# Side-chain swaps in a minibinder against herring ladderlectin-like protein

The starting design was a 65-residue minibinder with three helices, two of which lay against a ladderlectin-like protein from Clupea harengus. All structures and binding effects described here were predicted by computation, and none was measured.

Target sequence, possibly one domain of the protein: MKVLILAALLCMHSAVTHAATRAAPVSNSTASSMVEGPLPAVETGLPVYPSQCPSGWFTQGSRCFLMVTSKKNWKDAAVHCVGQQGSLASVQSSEEYNFLQSMVILSGQSSAWIGGFYFQGAWLWIDSAGFYYTNWKNQYGSGYPCLHLNSIGGWSNNHCASSRVFYCARPSC

Starting design: NDDVELDENDTPEEVALKKYKARMRRLGQRAVKQGHPQALYNILMGMKAGYSAEEVERRVEEAMQ

On the binder's first helix, Arg25 rested on target Ile105, and Val32 on Thr69 and Ser107. Binder Gln29 lay against target Gly108 and shared a backbone-to-backbone hydrogen bond with Leu106.

The binder's second helix began with Pro37 and Gln38 against the target loop residues Thr69 and Gly56, followed by Tyr41 against target Phe58 and Phe99. Binder Leu40, Ile43, Leu44 and Met47 covered a largely hydrophobic face of a target helix, formed by Phe99, Ser102, Met103, Leu106 and Ser107.

Each candidate was made from, and compared with, the best design so far, called the parent sequence. Swaps always refer to binder residues.

## Candidate 1: Arg25Pro and Tyr51Leu

Arg25Pro replaced the side chain resting on target Ile105, while Tyr51Leu changed a loop residue with no stable target contact. Judged against the parent sequence, the pair conferred greatly diminished predicted binding. No reliable binding pose emerged. Proline lacks a backbone amide hydrogen and may have disrupted the first helix.

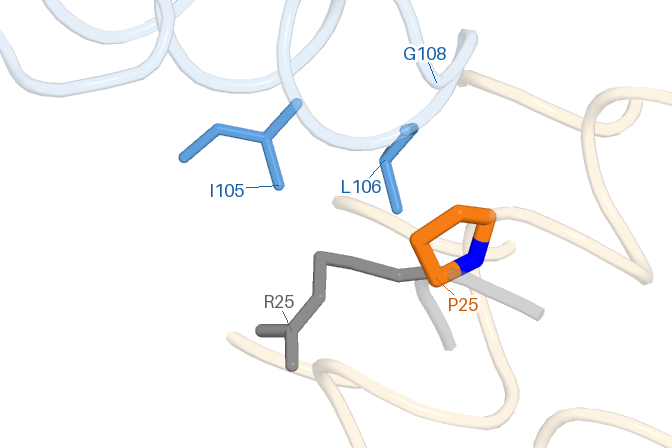
Arg25Pro near target Ile105, Leu106 and Gly108, with the old side chain gray, the new one orange and target residues blue. Only one of the repeated predictions is pictured each time, with dashes for its possible hydrogen bonds; the text follows the consensus of the predictions, so the two can differ.

## Candidate 2: Tyr41Glu and Ala63Ile

Tyr41Glu replaced the ring touching target Phe58 and Phe99, and Ala63Ile changed a third-helix residue outside the interface. Following these swaps, the target was predicted to be bound better than by the parent sequence, and both were carried forward.

Glu41 still touched target Phe58 and gained a hydrogen bond to the backbone of Thr59, although binder Leu44 lost target Leu106. A carboxylate suits an exposed backbone amide on a strand, which may explain the gain. Ile63 made no steady contact, but an indirect contribution remained possible.

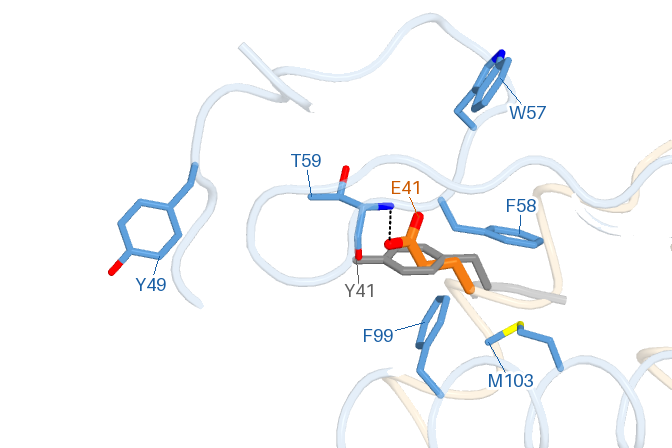
Tyr41Glu beside target Phe58, Thr59 and Phe99.

## Candidate 3: Met24Lys and Arg25Ser

Met24Lys and Arg25Ser altered first-helix neighbors that grazed target Leu106 and lay on Ile105, respectively. With these swaps made, binding was expected to be far poorer. The binder could not be placed with confidence. Serine may have been too short to reach target Ile105, and lysine brought charge near a hydrophobic surface.

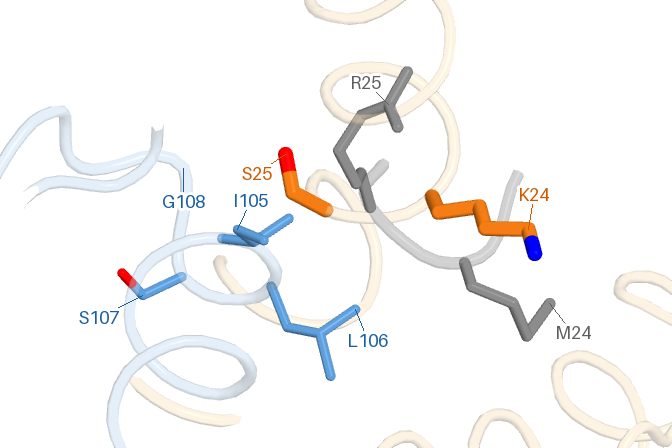
Met24Lys and Arg25Ser near target Ile105 and Leu106.

## Candidate 4: Val32Glu and Leu40Val

Val32Glu changed the contact with target Thr69 and Ser107, while Leu40Val shortened a side chain now nestled among target Met67, Met103, Leu106 and Ser107. For this variant, predicted affinity declined steeply. Its pose was uncertain. Burying glutamate is costly, and valine has less reach and favors helices less than leucine, so either swap could have been responsible.

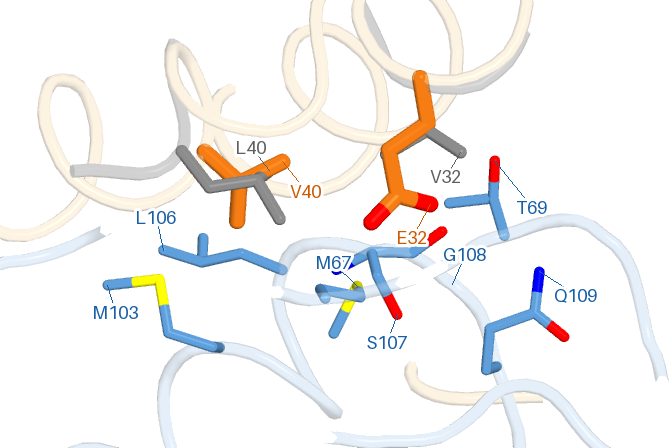
Val32Glu and Leu40Val overlaid on the parent pose, near target Met67, Thr69, Leu106 and Ser107.

## Candidate 5: Arg25Lys and Leu40Asn

Arg25Lys kept a positive charge beside target Ile105, and Leu40Asn put an amide where leucine had met target Met67 and Met103. The variant's computed affinity decreased sharply, with no convincing pose. Asparagine was the more drastic change and may have lacked hydrogen-bond partners in these oily surroundings.

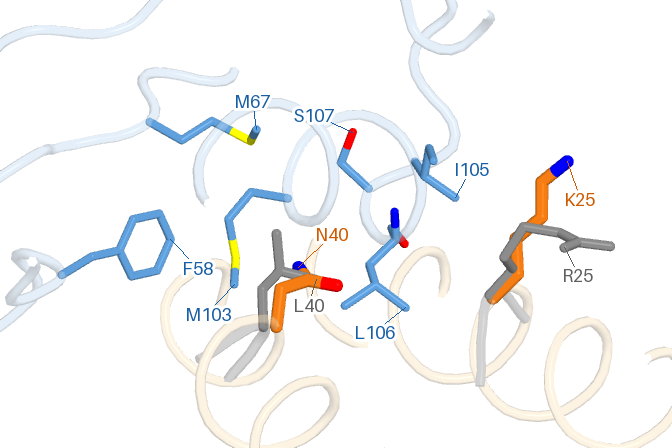
Arg25Lys and Leu40Asn overlaid on the parent pose, near target Met67, Met103 and Ile105.

## Candidate 6: Arg25Ala and Glu41Asn

Arg25Ala trimmed the side chain on target Ile105, and Glu41Asn shortened the one bonded to the target's Thr59 backbone. Against the target, this variant was predicted to perform far worse than the parent sequence.

In a shifted pose, Ala25 only brushed target Leu106, and Asn41 kept target Phe58 but not the hydrogen bond. Binder Leu44 regained target Leu106. Both new side chains were plausibly too short to do their predecessors' work.

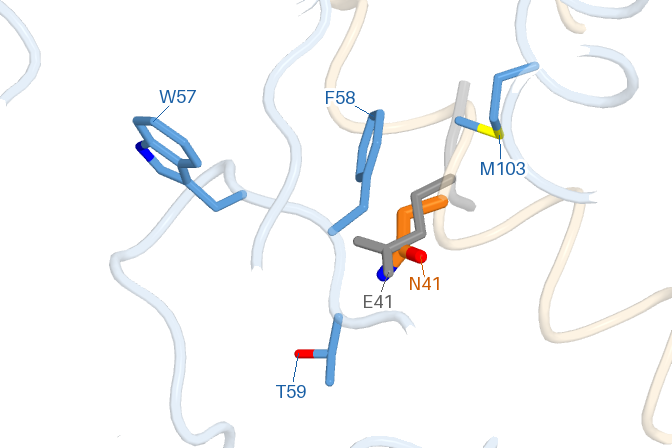
Glu41Asn beside target Phe58 and Thr59.

## Candidate 7: Leu40Trp and Ile43Phe

Leu40Trp and Ile43Phe enlarged two second-helix residues that both touched target Leu106. Judged against the parent sequence, they conferred much weaker predicted binding. No dependable arrangement was found. Two large rings a helical turn apart may have crowded the target helix, even though both were hydrophobic.

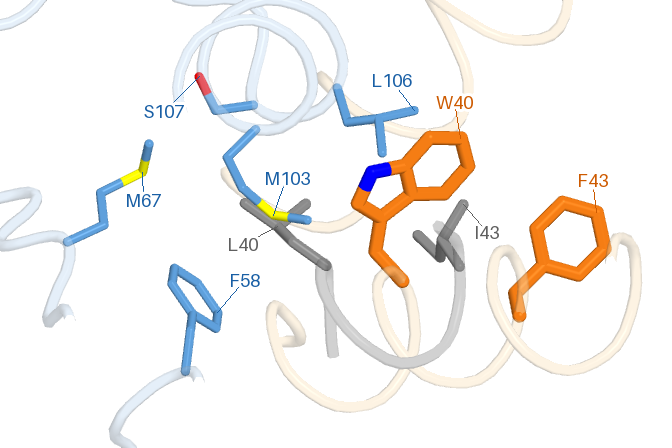
Leu40Trp and Ile43Phe overlaid on the parent pose, near target Met67, Met103 and Leu106.

## Candidate 8: Leu40Tyr and Tyr51Asp

Leu40Tyr replaced the leucine against target Met67 and the target helix, while Tyr51Asp changed a loop residue that now skimmed target Thr44. Following these swaps, the target was predicted to be bound far worse than by the parent sequence. The pose was unresolved, perhaps because position 40 could not accommodate a rigid ring and its hydroxyl.

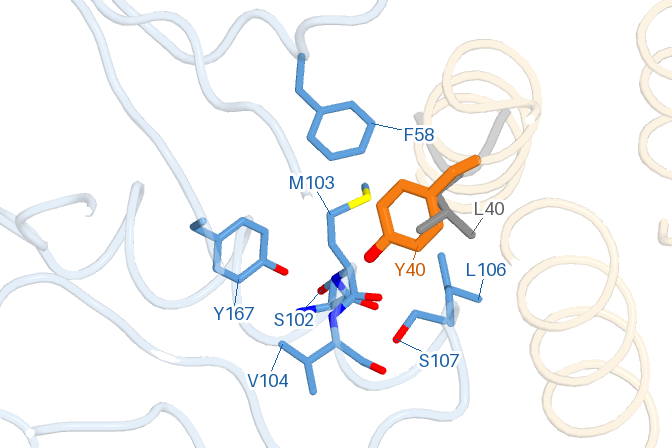
Leu40Tyr overlaid on the parent pose, near target Met103, Leu106 and Ser107.

## Candidate 9: Ile43Val and Ala49Thr

Ile43Val removed one carbon from a side chain on target Leu106, and Ala49Thr changed a second-helix residue without a lasting target contact. With both made, binding was expected to be much poorer. There was no trustworthy pose, so contacts could not explain why such modest changes cost so much. Thinner packing or threonine's lower helix preference may have contributed.

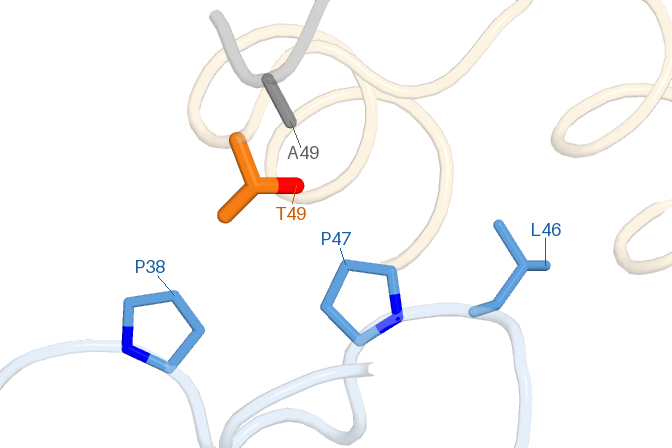
Ala49Thr with target Pro38, Leu46 and Pro47.

## Candidate 10: Leu40Phe and Glu41Tyr

Leu40Phe changed the residue against target Met67 and Leu106, and Glu41Tyr replaced the glutamate bonded to target Thr59. For this variant, modelled affinity declined greatly, and no clear pose emerged. Since the starting design had accommodated Tyr41, the ring at position 40 was the likelier cause.

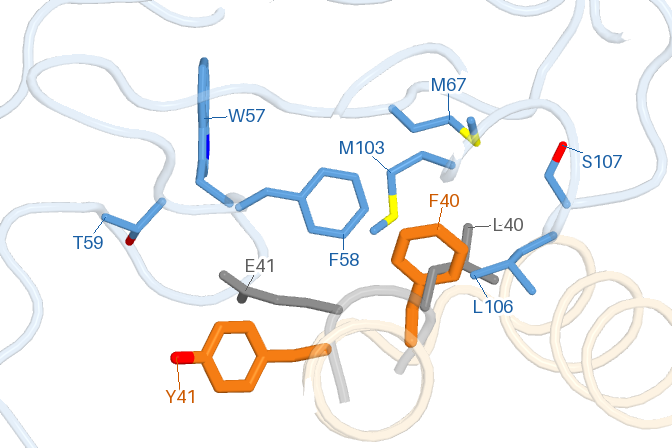
Leu40Phe and Glu41Tyr overlaid on the parent pose, near target Phe58, Thr59, Met67 and Leu106.

## Candidate 11: Arg25Tyr and Glu41Ile

Arg25Tyr altered the contact with target Ile105, and Glu41Ile the contact with target Phe58 and Thr59. The variant's predicted affinity decreased sharply, and its placement was uncertain. Isoleucine's side chain cannot form a hydrogen bond, and tyrosine may have been a poor substitute for arginine's flexible stem.

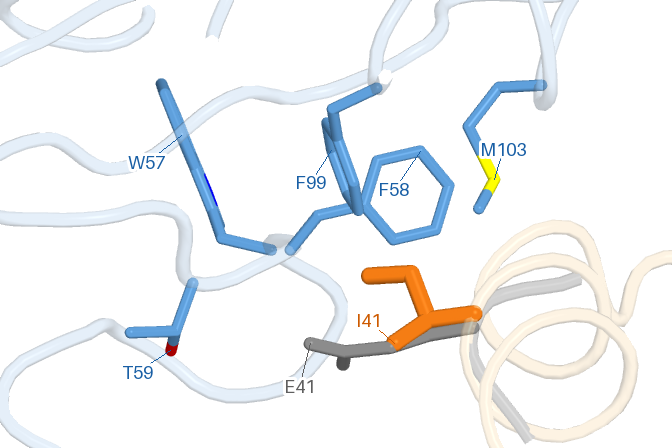
Glu41Ile overlaid on the parent pose, near target Phe58, Thr59 and Phe99.

## Candidate 12: Arg25Trp and Gln38Arg

Arg25Trp and Gln38Arg replaced residues lying on target Ile105 and Gly56, respectively. Against the target, the variant was predicted to perform far worse than the parent sequence. Without a credible pose the cause stayed open, though a bulky indole or a new charge beside the target loop could have interfered.

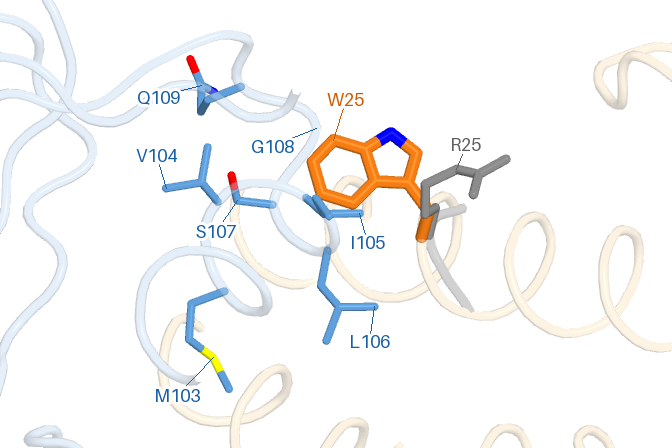
Arg25Trp overlaid on the parent pose, near target Ile105, Leu106 and Gly108.

## Candidate 13: Gln29His and Leu40Asn

Gln29His changed the residue touching target Gly108 and backbone-bonded to Leu106, while Leu40Asn again removed the leucine beside target Met67. Judged against the parent sequence, the pair conferred greatly diminished computed binding. No settled pose resulted. Histidine could in principle keep a backbone bond, so the echo of candidate 5 suggested that polar Asn40 was the problem.

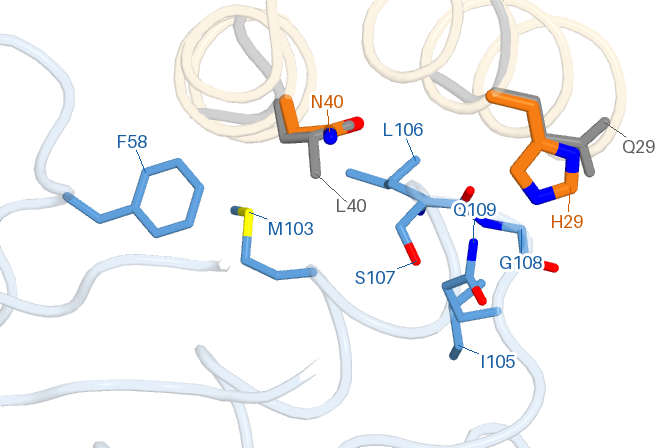
Gln29His and Leu40Asn overlaid on the parent pose, near target Met103, Leu106 and Gly108.

## Candidate 14: Glu41Tyr and Leu44Tyr

Glu41Tyr replaced the glutamate at target Phe58 and Thr59, and Leu44Tyr the leucine on target Phe99, Ser102 and Met103. Following these swaps, the target was predicted to be bound better than by the parent sequence, and this candidate became the new parent.

The pose shifted. Tyr41 lay against target Phe58, Thr59 and Phe99 and hydrogen-bonded to the Thr59 backbone, combining aromatic packing with the polar link glutamate had provided. Tyr44 kept leucine's partners, while binder Leu40 lost target Met103. Because Tyr41 had lacked this bond in the starting design, Tyr44 may have helped by reseating the helix, although neither swap was tested alone.

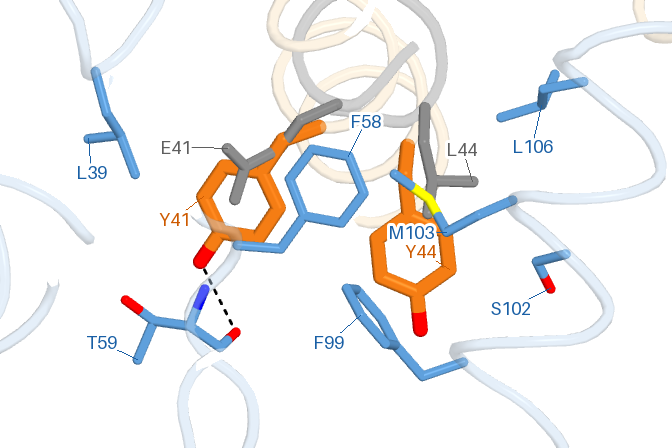
Glu41Tyr and Leu44Tyr with target Phe58, Thr59, Phe99, Ser102 and Met103.

## Candidate 15: Val32Leu and Met47Ala

Val32Leu enlarged the residue on target Thr69 and Ser107, and Met47Ala cut back one on target Leu106. With these swaps made, binding was expected to be far poorer.

The binder moved, leaving Leu32 on target Ser107 alone and Ala47 without a steady partner. Binder Pro37 lost target Thr69, and target Met103 met binder Leu40 instead of Tyr44. The binder had probably loosened its hold at both ends of the interface.

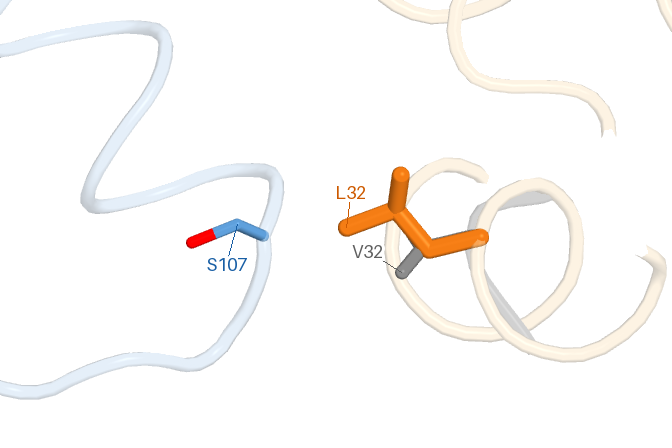
Val32Leu beside target Ser107, with the old binder overlaid on the new pose.

## Candidate 16: Asn42Phe and Ile63Trp

Asn42Phe and Ile63Trp put aromatic rings on the second and third helices, at positions with no consistent target contact. For this variant, predicted affinity declined. Neither ring found a steady partner, the pose shifted, and binder Tyr41 no longer packed against target Thr59. The effect was presumably indirect.

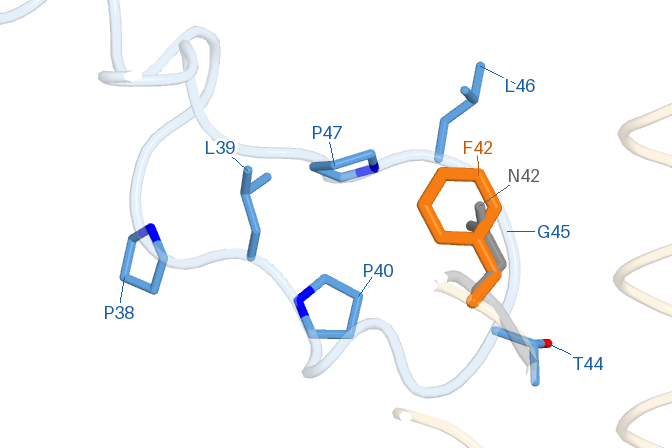
Asn42Phe with target Leu39, Pro40, Thr44 and Leu46.

## Candidate 17: Ile43Thr and Ile63Leu

Ile43Thr changed a residue lying on target Leu106, and Ile63Leu one away from the interface. The variant's predicted affinity decreased greatly.

Thr43 still reached target Leu106, but the pose moved. Binder Pro37 traded target Thr69 for Phe58, and binder Leu40 regained target Met103. Binder Gln38 and Tyr41 lost their packing against target Gly56 and Thr59, respectively. As with valine earlier, a smaller residue at position 43 may have supported the helix less well.

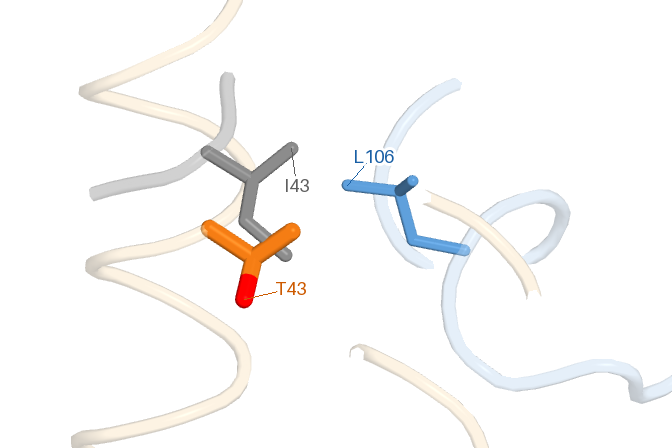
Ile43Thr beside target Leu106.

## Candidate 18: Tyr41Phe and Tyr51His

Tyr41Phe removed the hydroxyl from the residue bonded to target Thr59, and Tyr51His changed a loop residue without a steady contact. Against the target, the variant was predicted to perform worse than the parent sequence.

In a shifted pose, Phe41 touched target Phe58, Phe99 and Met103 but made no bond to Thr59, and binder Gln38 left target Gly56. The missing hydroxyl was the likeliest cause, though His51 could have contributed.

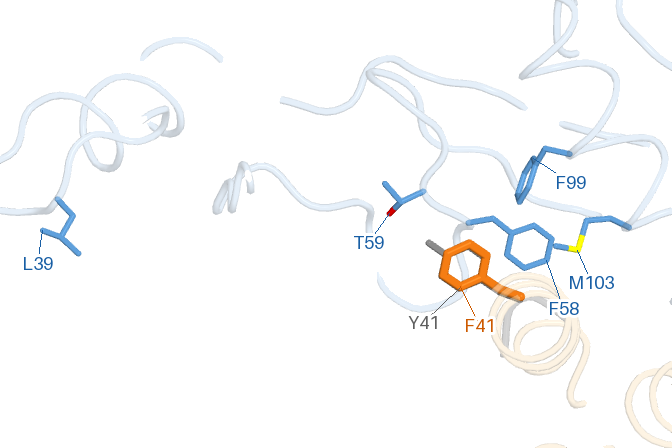
Tyr41Phe among target Phe58, Thr59, Phe99 and Met103.

## The final design and what the target wants

Candidate 14 was the best overall, with a confidently modelled interface and far better predicted binding than the start. Position 41 had returned to tyrosine, so the net changes were Leu44Tyr and Ala63Ile.

Final sequence: NDDVELDENDTPEEVALKKYKARMRRLGQRAVKQGHPQALYNIYMGMKAGYSAEEVERRVEEIMQ

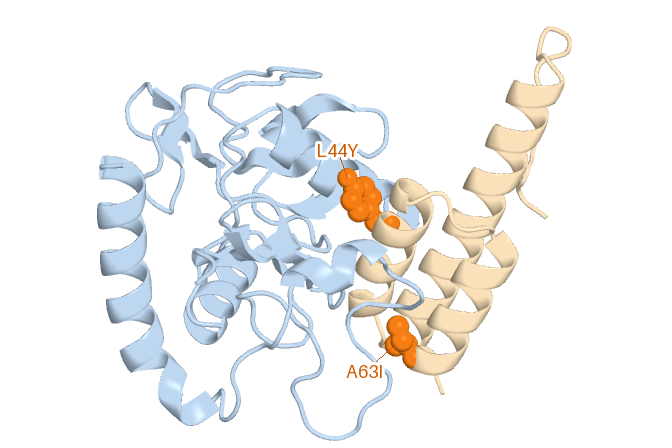
The final complex, with the target pale blue, the binder pale orange and side chains that differ from the start as orange spheres.

The predictions favored a binder helix that covered the target's hydrophobic patch from Phe99 to Leu106 while bonding to the nearby Thr59 backbone. At binder position 41, both glutamate and tyrosine could supply that bond, and tyrosine also reached target Phe99. The best arrangement paired it with Tyr44 over target Phe99, Ser102 and Met103.

Around target Leu106, the predictions favored nonpolar, nonaromatic side chains: binder Leu40, Ile43 and Met47. They also favored keeping binder Arg25 on target Ile105, and compact Val32 at target Thr69 and Ser107. They disfavored smaller, polar or aromatic residues at position 40, shorter ones at 43 and 47, and added rings at 42 and 63. Since every candidate carried two swaps, these preferences for individual positions remained inferences, best supported at positions 25, 40 and 41, where several replacements were tried.